# Fitting a helical minibinder to RsfS

The ribosomal silencing factor RsfS from Bacillaceae presents a chemically mixed site. Leucines and tryptophans from its strands, helices and loops lie among charged side chains and backbone groups that need polar partners. A binder has to cover the greasy parts without stranding those polar groups away from water.

The target sequence: MSTEKLLDNLVTAADNKRAEDIVVLDMKGLSLIADYFIICHANSGKQVQAISREMKDVSEEMEIEVKKIEGFDEGKWILMDFGDVIAHIFHRDERSYYNLEKLWGDAPMIDVVSRVNH

The starting design, a 92-residue minibinder: SFMSKAKSAEKELMEMLENGLVLEEVKNLRDSMKEILEENIEEFEEKEEEEEEIDSEEEFEFSYGPFMLEKLIEYAEELIEELEEEEEEENR

The two are predicted to dock like this:
Amino acid sequence: MSTEKLLDNLVTAADNKRAEDIVVLDMKGLSLIADYFIICHANSGKQVQAISREMKDVSEEMEIEVKKIEGFDEGKWILMDFGDVIAHIFHRDERSYYNLEKLWGDAPMIDVVSRVNH
Amino acid sequence: SFMSKAKSAEKELMEMLENGLVLEEVKNLRDSMKEILEENIEEFEEKEEEEEEIDSEEEFEFSYGPFMLEKLIEYAEELIEELEEEEEEENR
């Protein structure tokens, strides 16, 4: 399952860069724009950027080109479009996290972090 | 709000997928989503020109809204292309 392998590798990348509160949402049947969301935060803009770079590097190793990256230079909220997986990397103080939370309130959470850390 | 309009458009497209795609209906929805996207961009540009501060809810509307709509428009255009190819094959 290439999407599931991409998902696991991206979560591992975020965890390796010490992203906090990593959440994975199963969006299948709820949205047309992605199968999964990855949502996490970090304590500084430079850490937010570092997480994004690690995820991009991991996707490139899998020969999956990132379709779009928004918000990288500001380091407040980076959106990364990997196709079937969309990652949201927030600075801890970014309020938009709560607006995104409202959108995904009905989506099942998947415990991928436990799966990749055994 | 723009997010509400985007979510409604997504739901409508999902219903079309479930119930059967009709080329003209998909084209109309794609055009409607393009209009919503354009309105979102125009509103953001007006606020920038007036140097208005935007709150986090508006920031979300002006950042995620266009992203969501752009992906939905791309999805609809792929469906349109496939449907047009099918009609050409059936007419041969």

All structures here were predicted, and every verdict on binding reflects how a model judged the interface, with nothing measured. A script chose swaps in the binder, and each candidate was built on and compared with the reference, the best design up to that point.

At the start, the binder's first helix lay against the target's loop from Leu30 to Leu32 and also reached its Leu103. The third helix laid Phe60, Tyr64 and Phe67 across a surface that included the target's Trp77, Leu79 and Ile86.

## The rim and the Ser31 loop

With Glu59Met, the binder was predicted to bind more weakly. Glu59 had sat near the target's Glu94, a pairing of like charges, while methionine only grazed the target's Trp77. The binder's Met3 and Lys7 also stopped resting against target Leu103, although Lys7 gained a hydrogen bond to its backbone. Removing an apparent repulsion seems not to have been enough, and the swap was dropped.

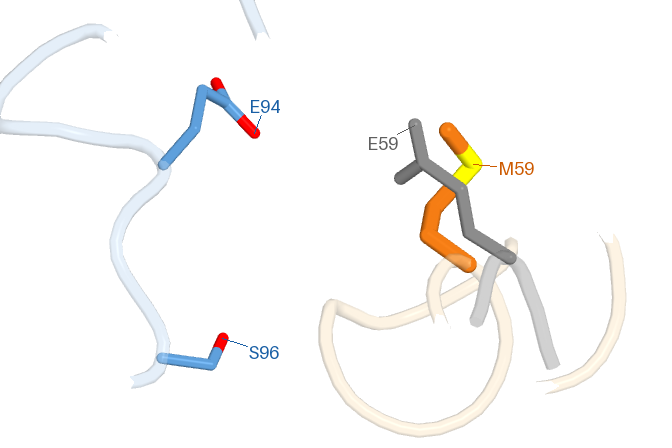
Glu59Met near the target's Glu94 and Ser96, with the old side chain gray, the new one orange and target residues blue. Dashes in these pictures mark polar contacts in a single prediction; only those that persist from model to model count as bonds in the text.

Glu10Asp left predicted binding essentially unchanged. Like glutamate, aspartate hydrogen-bonded to the target's Ser31 and the backbone of Leu32, though it no longer nestled against Leu32. Keeping those bonds probably made the shorter acid tolerable. The starting design remained the reference.

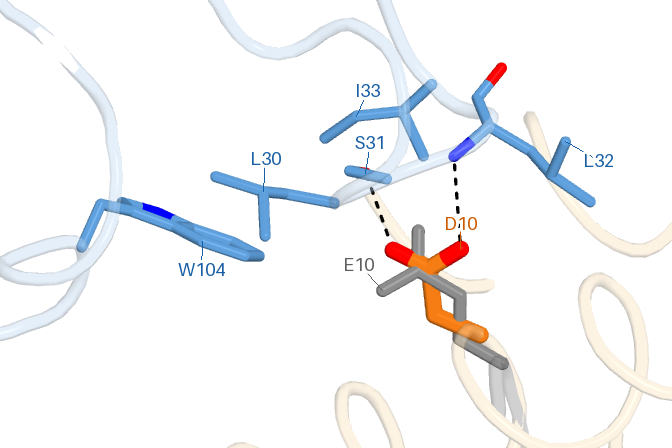
Glu10Asp beside the target's Ser31, Leu32 and Ile33.

## The surface around Trp77

Tyr64Lys made the modelled interface deteriorate sharply. The tyrosine ring had touched the target's Trp77, Leu79, His88 and Leu103. Lysine kept only Trp77 from that group and reached toward the target's Glu70. A slender, charged chain is presumably a poor substitute for a broad ring in such a nonpolar hollow.

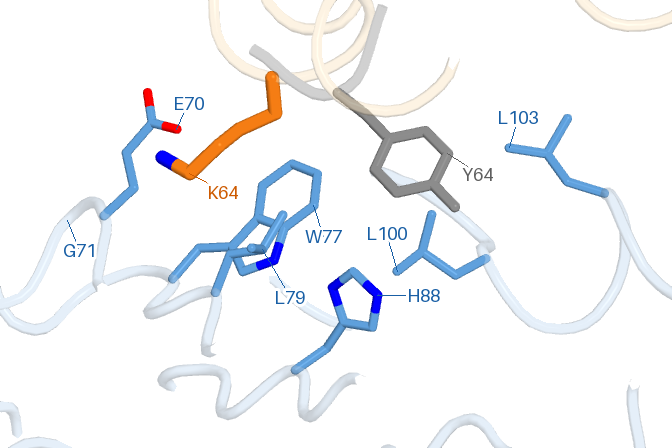
Tyr64Lys among the target's Glu70, Trp77, Leu79 and His88.

The candidate carrying Ile36Leu/Glu57Asp/Tyr64Phe was predicted to bind more tightly and became the reference. Position 36 had no lasting contact with the target either way. Asp57 formed a hydrogen bond to the target's Asn99, which glutamate had only brushed. Phe64 stayed against target Trp77, Leu79 and His88 and reached Trp104, while the binder's Met68 settled against target Ile33 and Trp104. Shedding a hydroxyl may suit this hollow, but the three swaps cannot be credited separately.

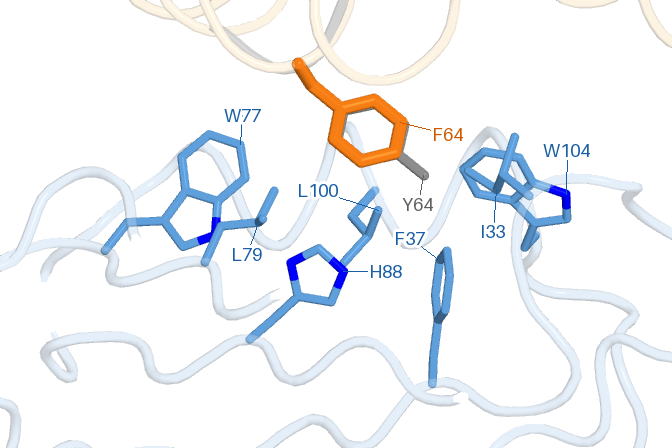
Tyr64Phe with the target's Trp77, Leu79, His88 and Trp104.

## The Leu32 loop and the neighbouring strands

Glu10Thr/Phe67Asp was expected to hurt badly. The binder adopted a different pose, with Thr10 against the target's Trp77 and Asp67 hydrogen-bonded to its Ser31. Gone were the bonds from Glu10 to the loop and the ring that had covered target Leu79, Asp81 and Ile86. An acid would probably be unwelcome beside Asp81, though either swap could have caused the move.

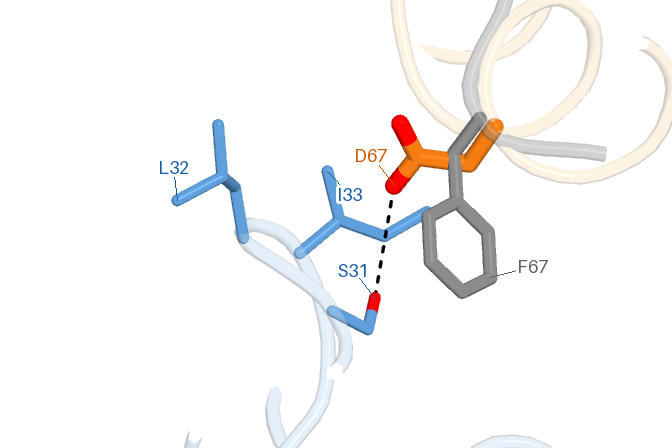
Phe67Asp near the target's Ser31, Leu32 and Ile33, with the old binder laid onto the new pose.

For Glu10Arg/Leu13Gln/Met68Ile, predicted binding was far weaker. The pose changed here too: Arg10 bonded to the backbone of the target's Tyr98 and Asn99, away from the loop. Gln13 lost the contact that leucine had made with target Leu32, and Ile68 kept target Trp104 but not Ile33. Altering both polar and greasy contacts with the loop plausibly unseated the first helix.

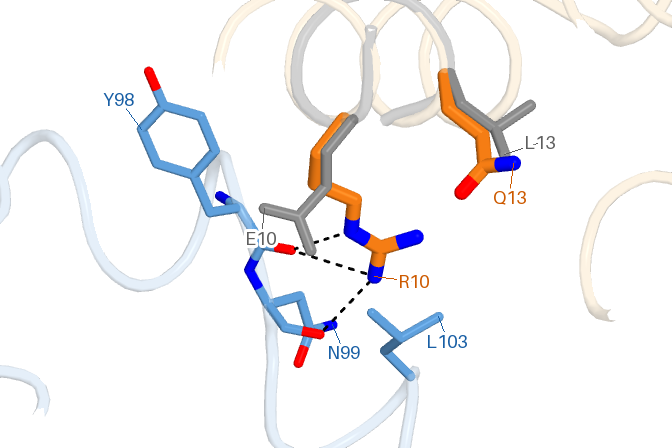
Glu10Arg and Leu13Gln with the target's Tyr98, Asn99 and Leu103, the old binder laid onto the new pose.

Leu13Lys, on its own, brought a large drop in predicted binding. The model could not place this binder with confidence, so there were no new contacts to read. In the reference, Leu13 had joined Met14 and Leu17 around the target's Leu32, and a charge probably fits poorly in that greasy cluster.

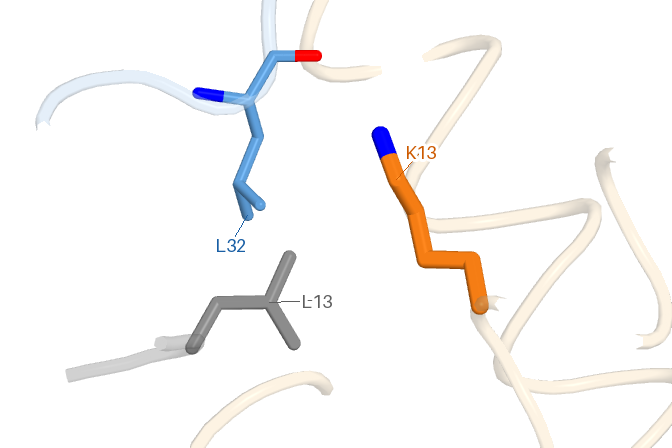
Leu13Lys beside the target's Leu32, with the variant laid onto the earlier design's pose.

The modelled interface deteriorated greatly with Glu35Lys/Asp57Arg/Tyr75Phe. Position 35 made no steady contact with the target, and Phe75 touched target Leu32 just as tyrosine had. Arg57 lost the hydrogen bond to the target's Asn99, and the binder's Phe60 also parted from that residue. Arginine may sit uneasily near the target's Arg95, but new contacts appeared elsewhere, and the changes do not fully explain so large a decline.

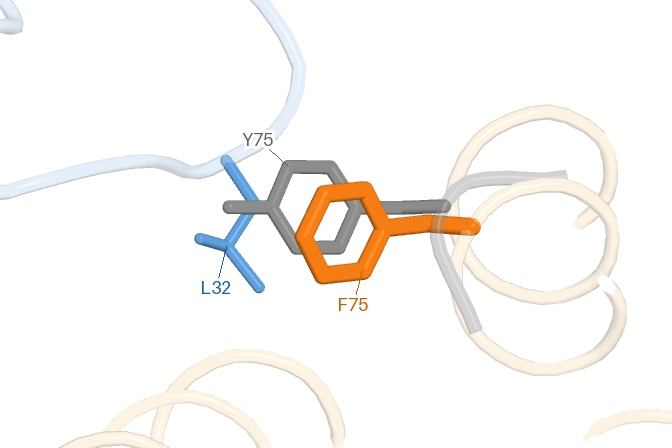
Tyr75Phe next to the target's Leu32.

Glu10Lys/Phe60Leu/Phe67Tyr was predicted to bind much more weakly, and no reliable placement emerged. The swaps reversed the charge facing the target's Ser31, shrank the side chain lying between its Trp77 and Leu103, and added a hydroxyl to the ring over its Leu79 and Ile86. Any of these could have been responsible.

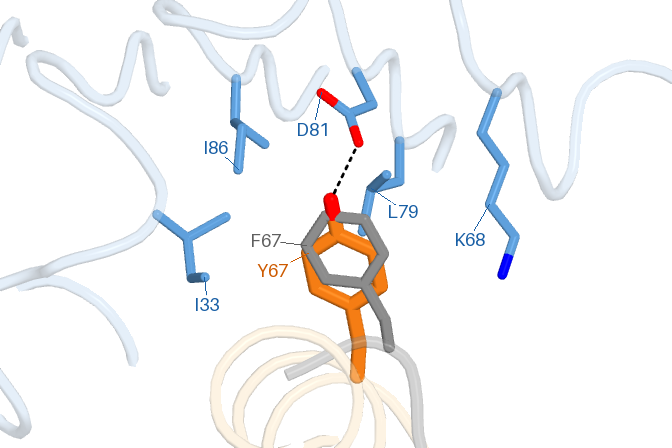
Phe67Tyr with the target's Leu79, Asp81 and Ile86.

## The Trp77 backbone and the Ser31 loop

Phe44Tyr/Ser63Lys improved the modelled interface, and both swaps were carried forward. Position 44 had no persistent target contact before or after. Ser63 had scarcely reached the target's Glu70 and Trp77, whereas lysine lay along both and hydrogen-bonded to the Trp77 backbone. Its long nonpolar stem and positive tip seem well matched to an aromatic ring beside an acid. That makes Lys63 the likelier contributor, though it was not tested alone.

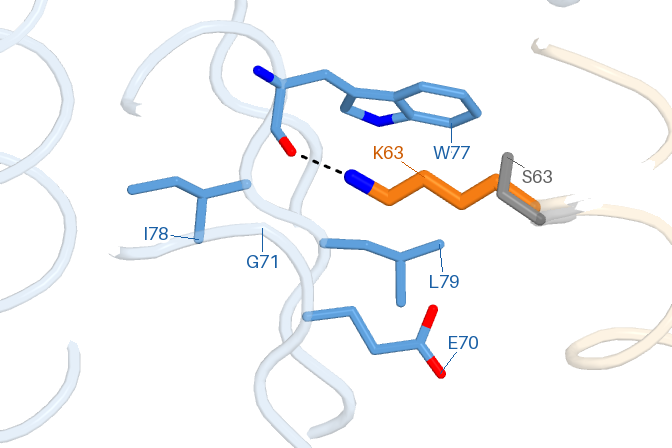
Ser63Lys alongside the target's Glu70, Trp77 and Ile78.

Tried on this reference, Glu10Asp was predicted to tighten binding and was kept. Aspartate again preserved the hydrogen bonds to the target's Ser31 and Leu32 backbone. The binder's Met14 gained contact with target Ser31, Lys7 with Trp104, and Phe64 with Leu100, while a few other contacts lapsed. The shorter acid may let the first helix sit closer. Since the same swap had been neutral earlier, its value apparently depended on the surrounding design.

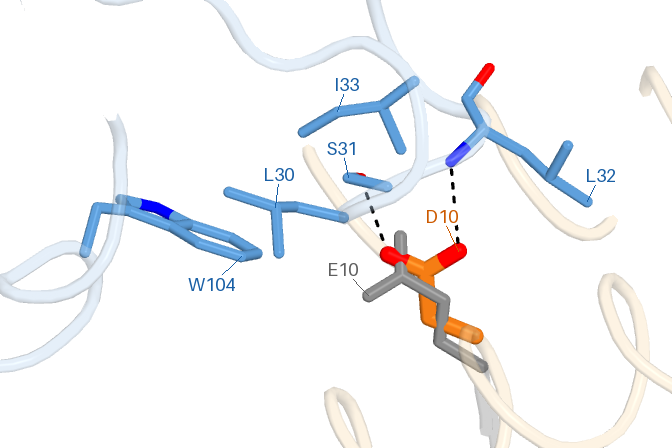
Glu10Asp with the target's Ser31, Leu32 and Trp104.

## The patch from Leu100 to Trp104

Met68Ile was expected to hurt. Isoleucine touched the target's Ile33 and Trp104 as methionine had, but the binder's Phe64 slipped off target Leu100 and Leu103, and its Lys71 lost a hydrogen bond to the backbone of target Gly83. A stiff, branched side chain may have nudged the helix where flexible methionine could adapt.

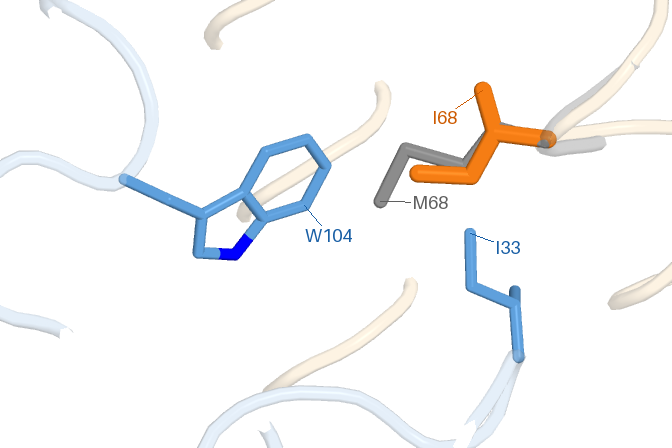
Met68Ile between the target's Ile33 and Trp104.

Weaker binding was also predicted for Phe60Tyr/Met68Tyr. Tyr60 kept the target's Trp77, Asn99 and Leu100 but lost Ser96 and Leu103. Tyr68 retained methionine's partners, yet the binder's Phe64 and Lys71 gave up the same contacts as with isoleucine. That echo suggests position 68 prefers a pliable chain, although Tyr60 may share the blame.

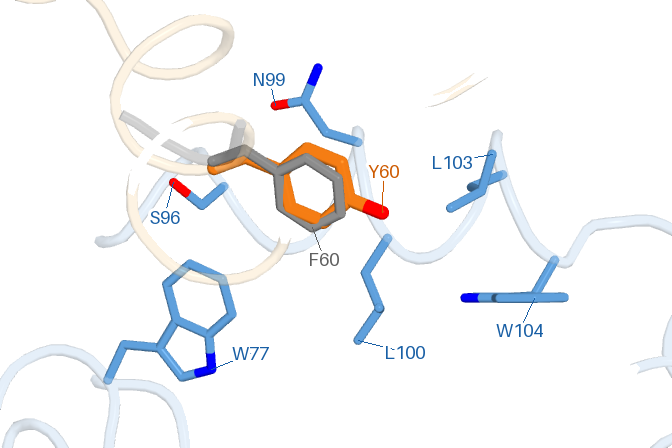
Phe60Tyr among the target's Trp77, Ser96, Leu100 and Leu103.

With Ser56Gly/Phe60Tyr/Leu72Ala, the modelled interface deteriorated steeply. This time Tyr60 kept all of phenylalanine's contacts. Position 56 had touched the target only lightly, and Ala72 hardly reached the target's Ile33, against which leucine had rested. Lost nonpolar cover and a helix loosened by glycine are both plausible causes.

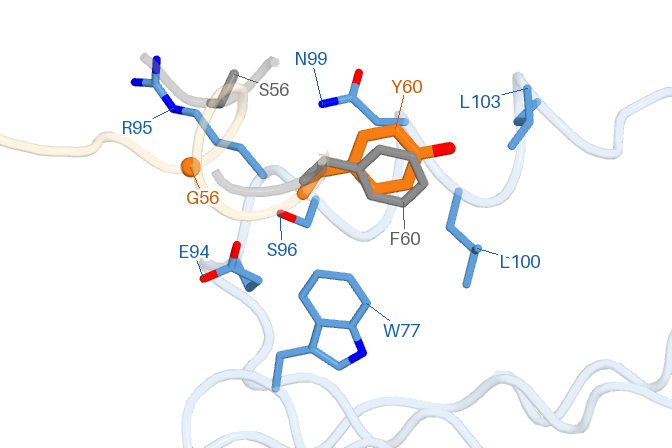
Phe60Tyr and Ser56Gly near the target's Trp77, Arg95, Ser96 and Asn99.

## Polar contacts at Ser31, Trp77 and Asp81

Asp10Glu/Lys63Asn/Tyr75Ala was predicted to weaken binding greatly. Glu10 maintained the hydrogen bonds to the loop. Asn63, however, lost the bond to the target's Trp77 backbone and only skimmed its Glu70 and Trp77, while Ala75 no longer reached target Leu32. Glutamate had served in earlier references, so the shortened side chains at 63 and 75 probably added much of the cost.

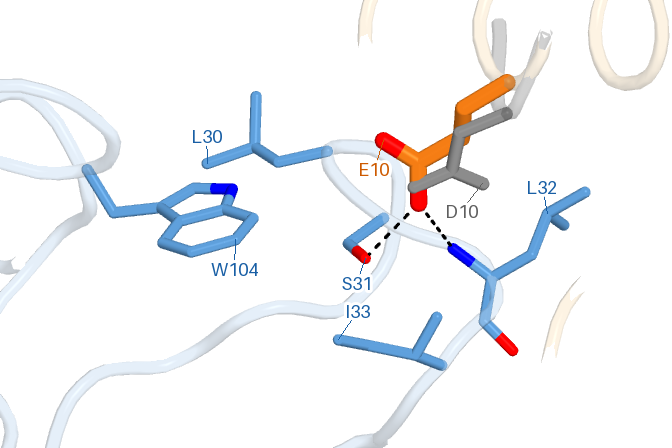
Asp10Glu beside the target's Ser31, Leu32 and Ile33.

Asp10Asn was expected to do major harm. Asparagine left the target's Ser31 and Leu32 altogether, instead lying against its Tyr98 and bonding to that residue's backbone. The amide is nearly the same size as the acid, so the result points to the charge. A carboxylate is a strong acceptor for a serine hydroxyl and a backbone NH, which would fit the poor showing of every candidate without an acid here.

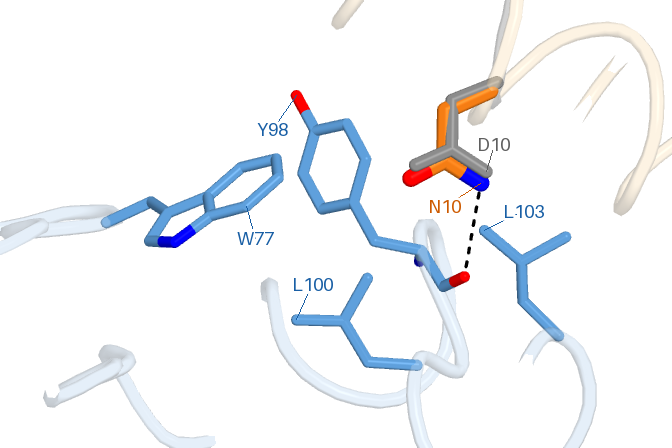
Asp10Asn with the target's Tyr98, Leu100 and Leu103, the old binder laid onto the new pose.

The Ser56Val/Phe67Met/Lys71Ser candidate was predicted to bind far more weakly. Val56 gained contact with the target's Arg95, and Met67 still covered its Leu79 and Ile86, though not Asp81. Lys71 had formed a salt bridge with target Asp81 and hydrogen bonds to the backbones of Ile33 and Gly83. Serine made none of these, and losing that network was probably costly.

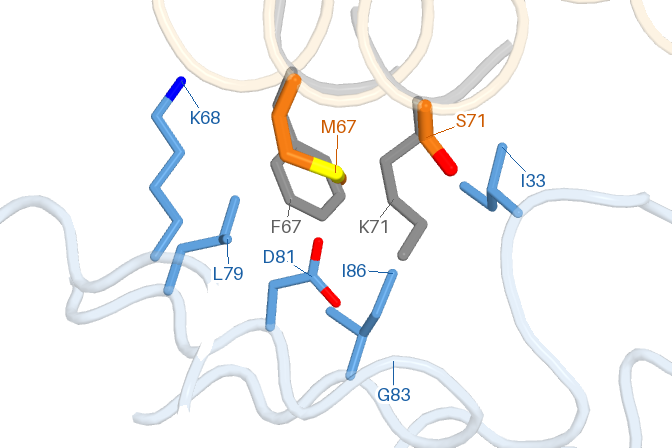
Phe67Met and Lys71Ser with the target's Ile33, Leu79, Asp81, Gly83 and Ile86.

Asp10Tyr/Phe64Leu/Lys71Leu caused a severe decline in the modelled interface, leaving the binder's position uncertain. The candidate lacked the acid facing the target's Ser31, the ring between its Trp77 and Trp104, and the charge paired with its Asp81. Their separate costs could not be untangled.

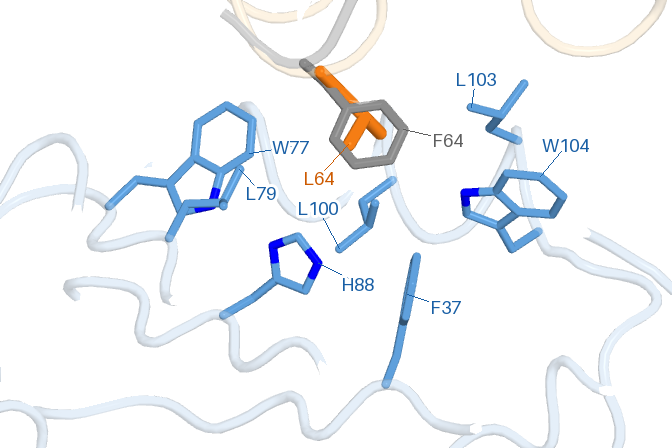
Phe64Leu among the target's Phe37, Trp77, His88 and Trp104, with the variant laid onto the earlier design's pose.

## What RsfS wants from a binder

The best design carried Glu10Asp/Ile36Leu/Phe44Tyr/Glu57Asp/Ser63Lys/Tyr64Phe. It was predicted to bind much more tightly than the starting design, with a confidently modelled interface.

Its sequence: SFMSKAKSADKELMEMLENGLVLEEVKNLRDSMKELLEENIEEYEEKEEEEEEIDSDEEFEFKFGPFMLEKLIEYAEELIEELEEEEEEENR

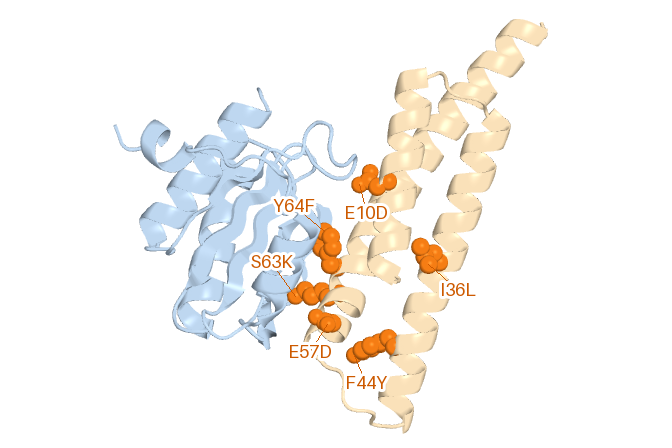
The whole final complex, with the target pale blue, the binder pale orange and side chains that differ from the start as orange spheres.

The predictions favor an aromatic centre, with phenylalanines at binder positions 60, 64 and 67 covering the target's Trp77, its nearby strands and the patch from Leu100 to Trp104. Beside them, flexible Met68 was preferred. The target's Leu32 and Ile33 appear to want nonpolar cover, supplied by the binder's Leu13, Met14, Leu17, Leu72 and Tyr75.

Around that centre, the predictions favor an acid at binder position 10, best as aspartate in the later design, to bond with the target's Ser31 loop. Support is less direct for the binder's Lys63 at target Glu70 and Trp77, Lys71 at target Asp81, and Asp57 at target Asn99, since these were only changed alongside other swaps.

The modelled results argue against lysine at binder positions 13 and 64, isoleucine at 68, and even a close neutral mimic of the acid at 10. They also caution against assuming that like charges at the rim need fixing, since replacing the binder's Glu59 with methionine was predicted to hurt.